# Changing a nanobody against a MIP18 family-like protein

The target is a MIP18 family-like domain-containing protein from the Patescibacteria group.

Target sequence: MMTKQQVWDKLRKVIDPELKINIVDLGLVYKVTVGKKIHILMTLTSPGCPLAGMFEALVKHALKQLPRIDVDRDVQIELTFDPPWTSDMMSEAAKAELGF

Starting nanobody, numbered sequentially along the chain: QVQLVESGGGLVQAGGSLRLSCAASGRTPSIVAEGWFRQAPGKEREFVAAIFWSDGSTYYADSVKGRFTISRDNAKNTVYLQMNSLKPEDTAVYYCAALVIEIGGSGRPRAHLYWGQGTQVTVSS

Folding the sequences together gives this model.
């Protein structure tokens, strides 16, 4: 059984290719629920981002490193823009890196 | 600097097949993943498929699962998209993309996304 912490640790390895910062520090991951499936509620910095499907692939690939996981069966990724992302959602380290 | 050149596009009848190729050249540091996107006229570019270098795992958009296969020839530094059971709605410009992650002088990883110029695929009924 996977823990939330193991999932969050893998998500920190996913780098946004445009902003160059991991998606957790950018505040793109709103919620992680670990139950029958791993449910990830996340957003993007812009609703029109053409990379949305690529982010699903990146997240699934990062979680594939967890033991005994079938990412296609066990992981559900839900994209939401409610609430919309804002730069205040970034960690202090990410804000410093981007000059906020 | 990674340069990506797509080839293999063309005109094909519905139900037919095409194989796209994406050759990578230039400075090719740590490519993490390669993939295909497509853009139909008047629509936004959308994800089609990706393959990861580390273990060869593949991921597909739902609209192409079971019909398209992405693969990689490491010796040729080339990624392929085998497209079977083509439908008119598959008509689009197909773009190859490569995700590169480098460790900079600070030790912090940096991601770069490189794009090819695109190849036209047209599926007629």

All structures and binding outcomes here are computed predictions, with no measured affinities behind them.

## Tyrosine in place of Phe52

What does an added hydroxyl do at position 52, in the nanobody's CDR2 loop?

Prediction: Computed binding goes down. Phe52 rests against the target's helical residues Ala57, Leu58 and His61, whereas tyrosine keeps only His61. The hydroxyl probably suits the nonpolar alanine and leucine poorly. The starting sequence remains the working design.

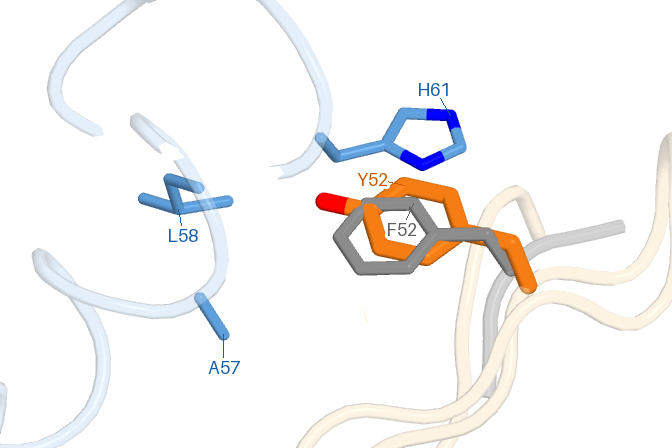
Tyrosine in place of Phe52 beside target Ala57, Leu58 and His61, with the old side chain gray, the new one orange and target residues blue. These views use one predicted model apiece and draw its polar contacts as dashes; some don't hold up in repeat predictions, and the text doesn't count them.

## Glutamine in place of Tyr59

Can glutamine stand in for this CDR2 ring?

Prediction: The change is predicted to diminish binding. Tyr59 lies along the target's Ala57, Lys60 and His61, and glutamine loses the histidine. A flat ring likely covers this helix better than a flexible amide, so tyrosine stays.

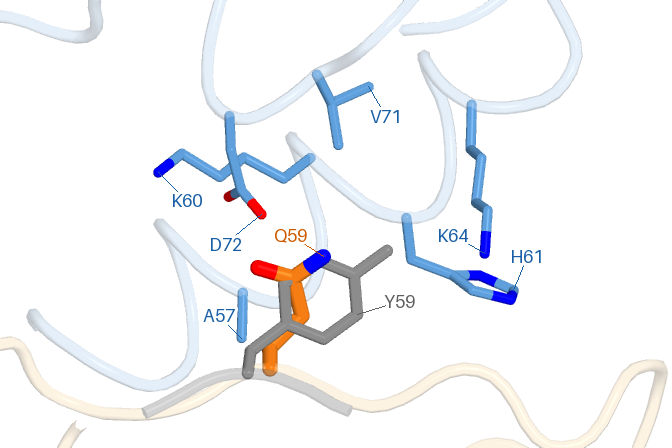
Glutamine in place of Tyr59, with target residues including Ala57, Lys60 and His61.

## Serine in place of Arg108

How much does this positive charge in CDR3 matter?

Prediction: Computed binding holds about level. Arg108 forms a salt bridge with the target's Glu97, while serine makes no lasting contact. Elsewhere, the nanobody's Leu113 picks up target Pro17. The bridge may be worth little, as is common when water competes for both charges. The mutant is not adopted.

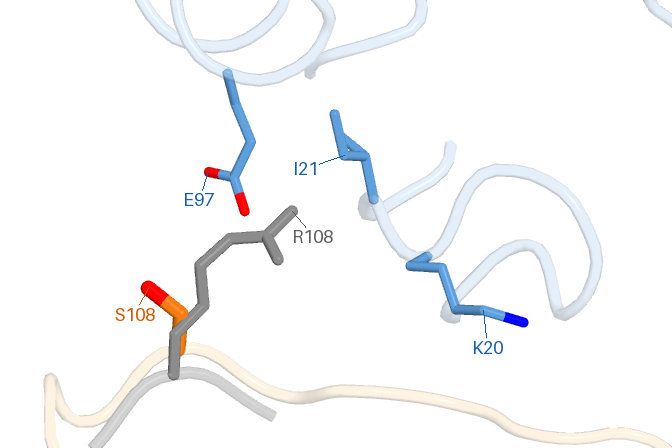
Serine in place of Arg108, with target Lys20, Ile21 and Glu97.

## Leucine in place of Phe52

Does position 52 need a ring, or just a hydrophobic side chain?

Prediction: Computed binding falls sharply. Phenylalanine sits against target Ala57, Leu58 and His61, but the leucine mutant cannot be placed reliably on the target, so its contacts are unknown. Hydrophobicity alone seems insufficient, and Phe52 stays.

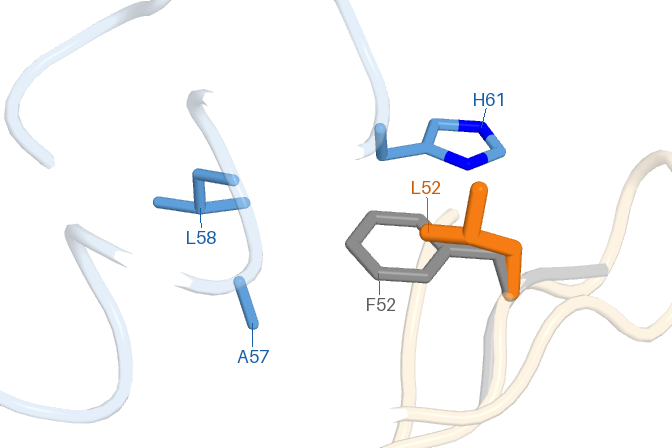
Leucine in place of Phe52, laid onto the earlier design's pose beside target Ala57, Leu58 and His61.

## Tyrosine in place of Ser57

What happens when this small CDR2 residue becomes a large aromatic one?

Prediction: The change is predicted to boost binding. Serine hydrogen-bonds to the target's His61 and touches Lys64. Tyrosine spreads across Lys60, His61, Lys64, Val71 and Asp72, and hydrogen-bonds to Asp72. It plausibly suits this site because a ring can lie against the hydrocarbon stems of lysines while its hydroxyl meets a carboxylate.

The neighbors adjust too. The nanobody's Asp55 gains a hydrogen bond to target His61, and its Tyr59 leaves that histidine to touch and hydrogen-bond with target Glu56. Tyr57 joins the working design.

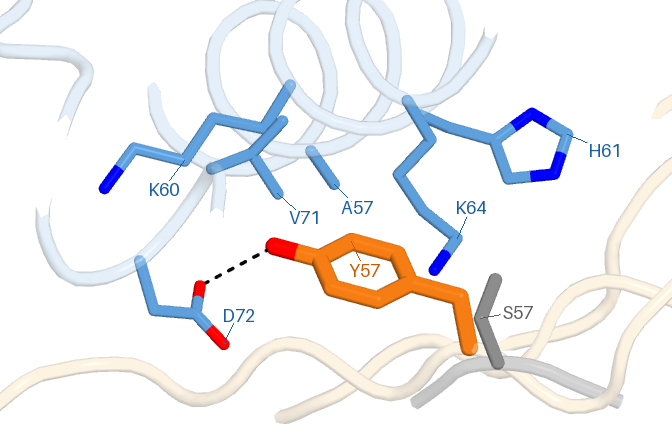
Tyrosine in place of Ser57, with target Ala57, Lys60, His61, Lys64, Val71 and Asp72.

## Asparagine in place of Gly105

Does adding a side chain at this CDR3 position make a difference?

Prediction: Computed binding is essentially unchanged. Neither residue engages the target consistently, which probably explains the indifference. Glycine remains.

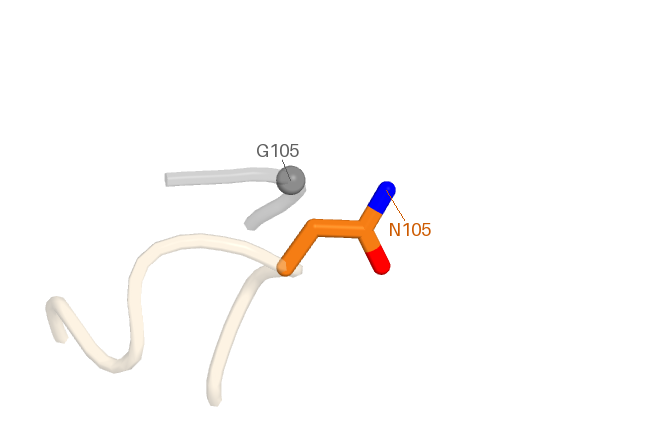
Asparagine in place of Gly105, with no target residue close enough to be drawn.

## Serine in place of Tyr57, phenylalanine in place of His112

How does restoring serine in CDR2 combine with a nonpolar ring in CDR3?

Prediction: The pair is predicted to diminish binding greatly. Ser57 retreats to the target's His61 and Lys64, and the hydrogen bonds recently gained by the nanobody's Asp55 and Tyr59 vanish. Phe112 leans on target Lys20, which histidine only grazed. Losing tyrosine is the likelier cause, although this mutant cannot separate the changes. Neither is kept.

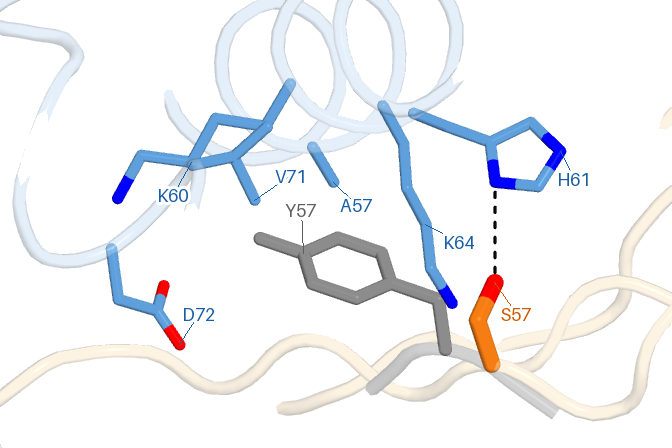
Serine in place of Tyr57, with target residues including His61, Lys64 and Asp72.

## Leucine in place of Phe52, glutamate in place of Ala111

What follows when leucine at 52 comes with a negative charge in CDR3?

Prediction: Computed binding drops steeply. Leu52 touches only the target's His61, the nanobody settles differently, and its Tyr57 no longer rests against target Asp72. Glu111 preserves alanine's contacts with target Ile15 and Pro17 and its backbone hydrogen bond to Lys20. Leucine alone already brought a large predicted loss, so glutamate's own effect is unclear. Both changes are set aside.

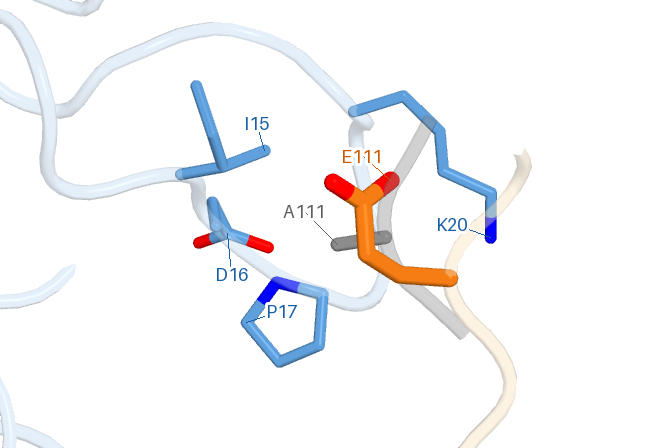
Glutamate in place of Ala111, with target Ile15, Asp16, Pro17 and Lys20.

## Histidine in place of Val32

What does a larger, more polar residue do in CDR1?

Prediction: Computed binding goes up. Valine has no lasting contact with the target, while histidine brushes its Leu58 and His61. The nanobody's Ser54 also loses a hydrogen bond to that His61. Histidine may help fill the edge of the patch occupied by nanobody Phe52, but such faint contacts do not fully explain the gain. His32 enters the working design.

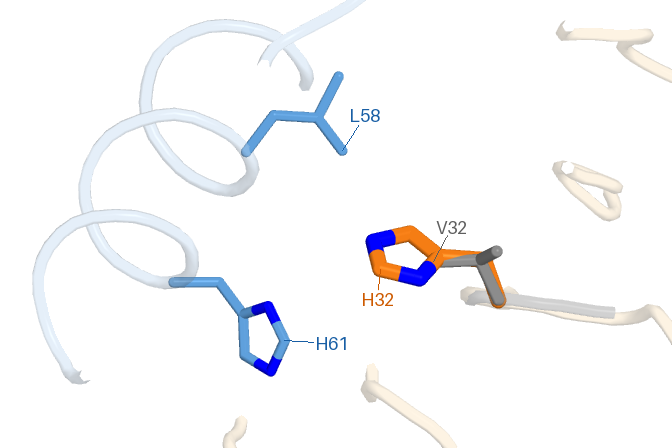
Histidine in place of Val32, with target Leu58 and His61.

## Glycine in place of Tyr57, aspartate in place of Gly104

What if CDR2 loses a side chain while CDR3 gains an acidic one?

Prediction: These changes are predicted to diminish binding severely. Gly57 retains only a faint touch on target Lys64. The nanobody's Asp55 and Tyr59 lose their hydrogen bonds to target His61 and Glu56, though its Ser54 and Tyr59 regain contact with His61. Position 104 stays clear of the target with either residue, which points to the missing ring without proving it responsible. The working design stands.

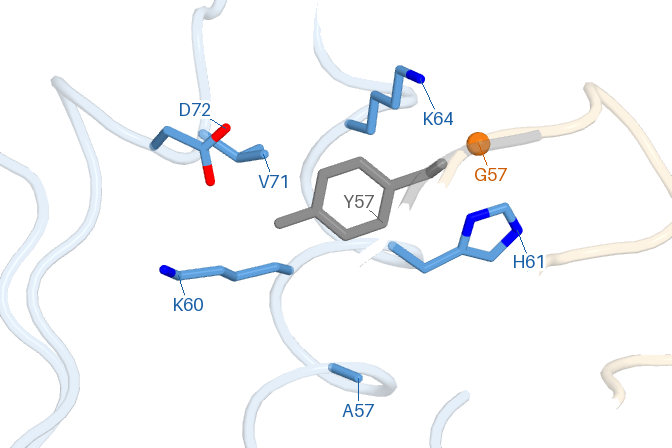
Glycine in place of Tyr57, with target residues including Lys60, His61, Lys64 and Asp72.

## Phenylalanine in place of His112

What does this CDR3 change do by itself?

Prediction: Computed binding stays about the same. Both rings only skim the target's Lys20. This supports the inference that serine at 57 drove the earlier double mutant's loss. His112 is retained.

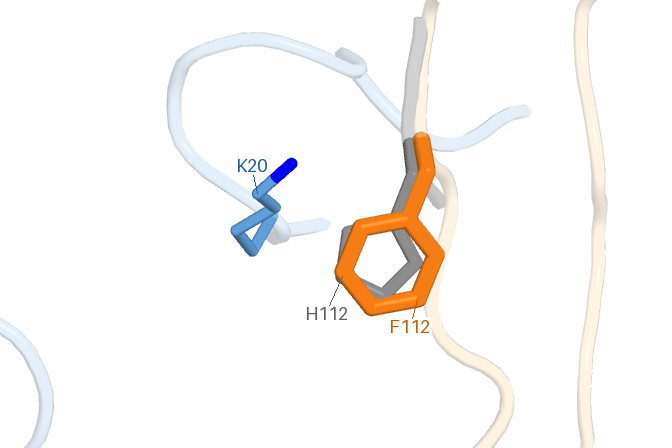
Phenylalanine in place of His112, with target Lys20.

## Lysine in place of Arg108

Are the two positive side chains interchangeable here?

Prediction: The swap is predicted to leave binding roughly unchanged. In the working design, arginine forms a salt bridge with target Glu97 and hydrogen-bonds to the backbone of target Lys20. Lysine merely grazes Glu97. As with serine, arginine's contacts appear dispensable, but the change is not carried forward.

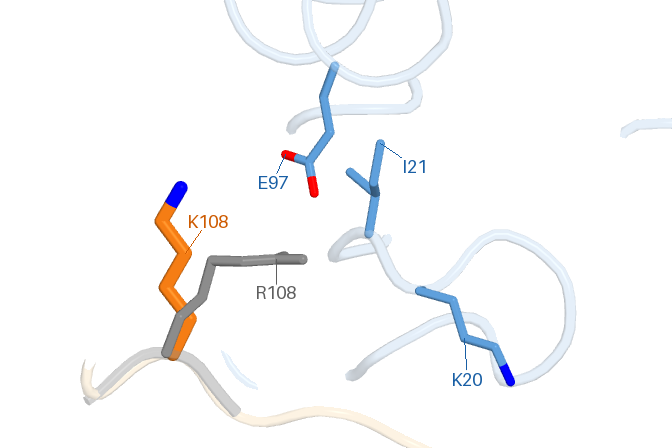
Lysine in place of Arg108, with target Lys20, Ile21 and Glu97.

## Arginine in place of Tyr57

How does a positive charge compare with tyrosine next to the target's Asp72?

Prediction: Computed binding goes down a long way. Arginine makes a salt bridge with Asp72 and touches target Lys64, but gives up Lys60, His61 and Val71. The nanobody's Asp55 and Tyr59 again lose their hydrogen bonds to target His61 and Glu56. A charge pair apparently cannot replace the ring's broad coverage, and the nearby lysines may repel arginine. Tyr57 stays.

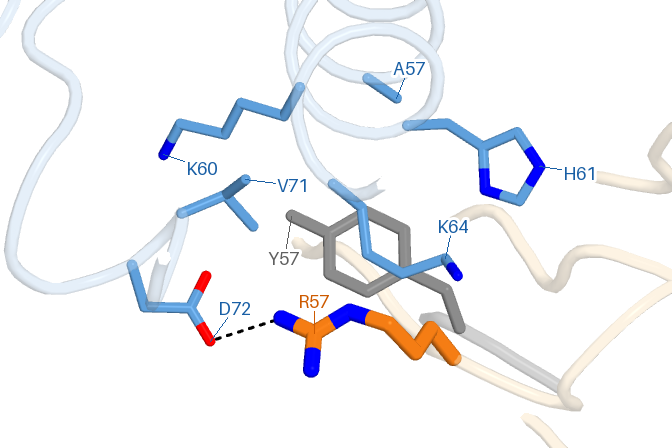
Arginine in place of Tyr57, with target residues including Lys60, Lys64 and Asp72.

## Glutamine in place of Phe52

How does a polar amide fare at this CDR2 position?

Prediction: Glutamine is predicted to diminish binding drastically. No dependable arrangement of the complex emerges, so there are no new contacts to compare. Together with tyrosine and leucine, this suggests that target Ala57, Leu58 and His61 favor a flat, wholly nonpolar ring. Phe52 remains.

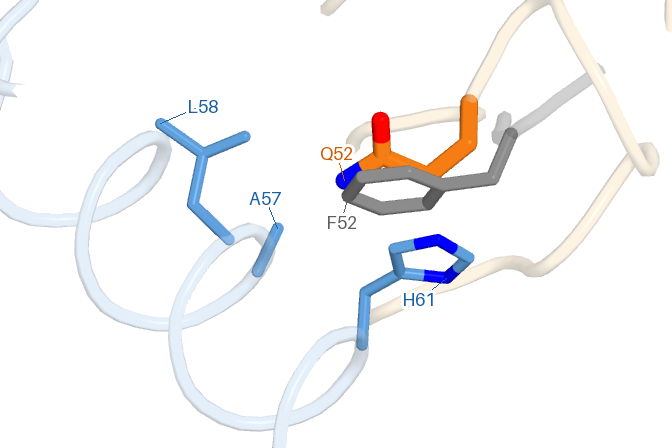
Glutamine in place of Phe52, with target Ala57, Leu58 and His61.

## Glutamine in place of Ile101, isoleucine in place of Arg110

What happens when one CDR3 position becomes polar and another nonpolar?

Prediction: Together they are predicted to boost binding. Neither original residue holds a contact with the target. Gln101 now lightly touches the target's Lys13 and Ile15, Ile110 brushes Ile15, and the nanobody's His112 gains a hydrogen bond to target Lys20. CDR3 may sit more comfortably against this target loop, though neither change can be credited alone. Both join the working design.

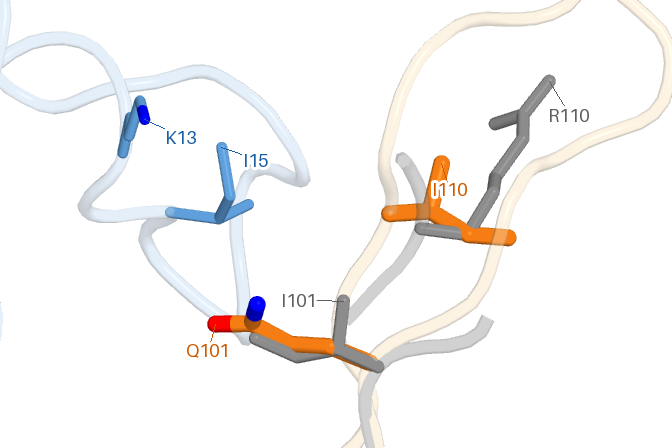
Glutamine in place of Ile101 and isoleucine in place of Arg110, with target Lys13 and Ile15.

## Proline in place of Ala111

What does a rigid residue do where CDR3 meets the target's loop?

Prediction: Computed binding hardly moves. Proline keeps the contacts with target Ile15 and Pro17 and the backbone hydrogen bond to Lys20. It also rests against Lys20, but the nanobody's His112 loses its hydrogen bond there. The gain and loss may cancel, and alanine stays.

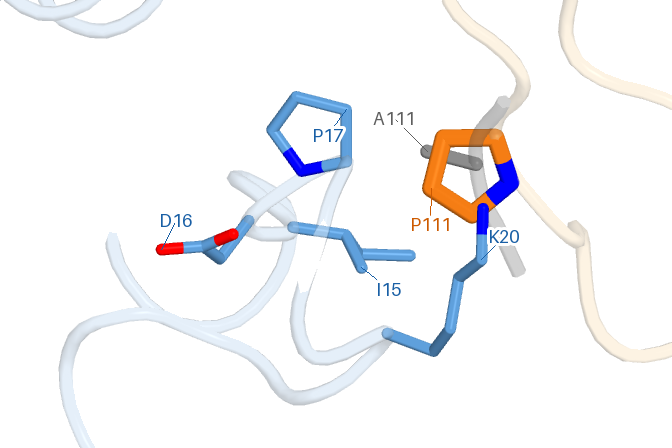
Proline in place of Ala111, with target Ile15, Asp16, Pro17 and Lys20.

## Proline in place of Leu99

How does proline fare near the base of CDR3?

Prediction: Computed binding goes down. Leucine spans the target's Pro17 and Leu58. Proline keeps Pro17 but trades Leu58 for Met54, while the nanobody's Leu113 loses contact with that methionine. Proline is probably too short for the same span and may distort the backbone. Leu99 is kept.

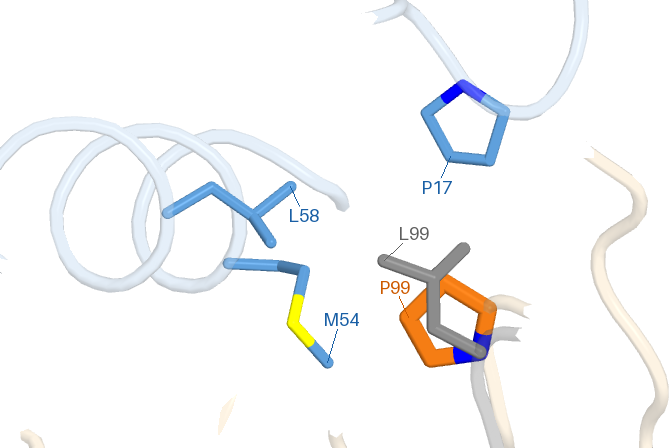
Proline in place of Leu99, with target Pro17, Met54 and Leu58.

## Lysine in place of Tyr57, tryptophan in place of Ala111

What comes of pairing a positive charge in CDR2 with a bulky ring in CDR3?

Prediction: The combination is predicted to diminish binding heavily. Like arginine, Lys57 forms a salt bridge with target Asp72 and touches Lys64 while abandoning Lys60, His61 and Val71. The hydrogen bonds from the nanobody's Asp55 and Tyr59 to target His61 and Glu56 disappear too. Trp111 keeps target Ile15 and the backbone bond to Lys20 but loses Pro17. Lysine could plausibly account for the drop, though tryptophan may contribute. Neither is adopted.

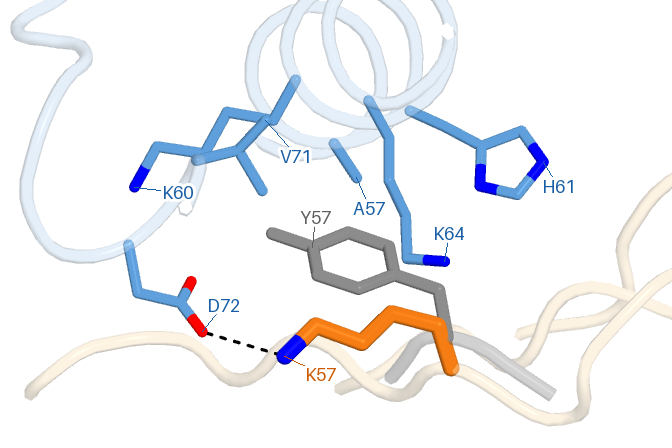
Lysine in place of Tyr57, with target residues including Lys60, Lys64 and Asp72.

## The resulting design

The best design overall carries His32, Tyr57, Gln101 and Ile110. Its computed binding is far above that of the starting nanobody, and its interface is modelled with confidence.

Final sequence: QVQLVESGGGLVQAGGSLRLSCAASGRTPSIHAEGWFRQAPGKEREFVAAIFWSDGYTYYADSVKGRFTISRDNAKNTVYLQMNSLKPEDTAVYYCAALVQEIGGSGRPIAHLYWGQGTQVTVSS

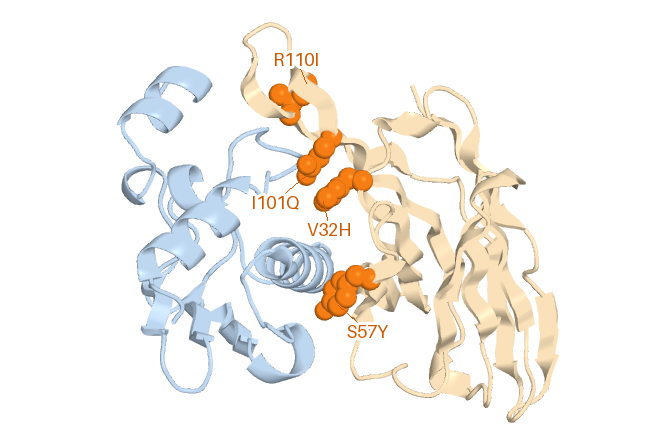
The whole final complex, with the target pale blue, the nanobody pale orange and side chains that differ from the start as orange spheres.

## What this target wants from a binder

The predictions favor aromatic CDR2 side chains along the target helix from Glu56 to Lys64. Position 52 does best with phenylalanine, against target Ala57, Leu58 and His61. Position 57 favors tyrosine, which covers the helix and reaches target Asp72, and position 59 prefers tyrosine to glutamine. Beside them, the nanobody's Asp55 pairs with target Lys64 and hydrogen-bonds to His61.

Hydrophobic residues carry much of the remaining interface. The nanobody's Leu99 links target Pro17 and Leu58. Its Leu113 and framework residues Phe37, Phe47 and Trp115 collectively cover target Leu51, Gly53 and Met54, although none of these was varied. At nanobody position 111, alanine or proline fits against target Ile15 and Pro17, with the backbone bonding to Lys20.

Around the edges, the predictions favor histidine at nanobody position 32 and the pairing of Gln101 with Ile110, while positions 105, 108 and 112 tolerate the changes tried. They argue against tyrosine, leucine or glutamine at 52, proline at 99, and small or positively charged residues at 57, even when the charge offers a salt bridge.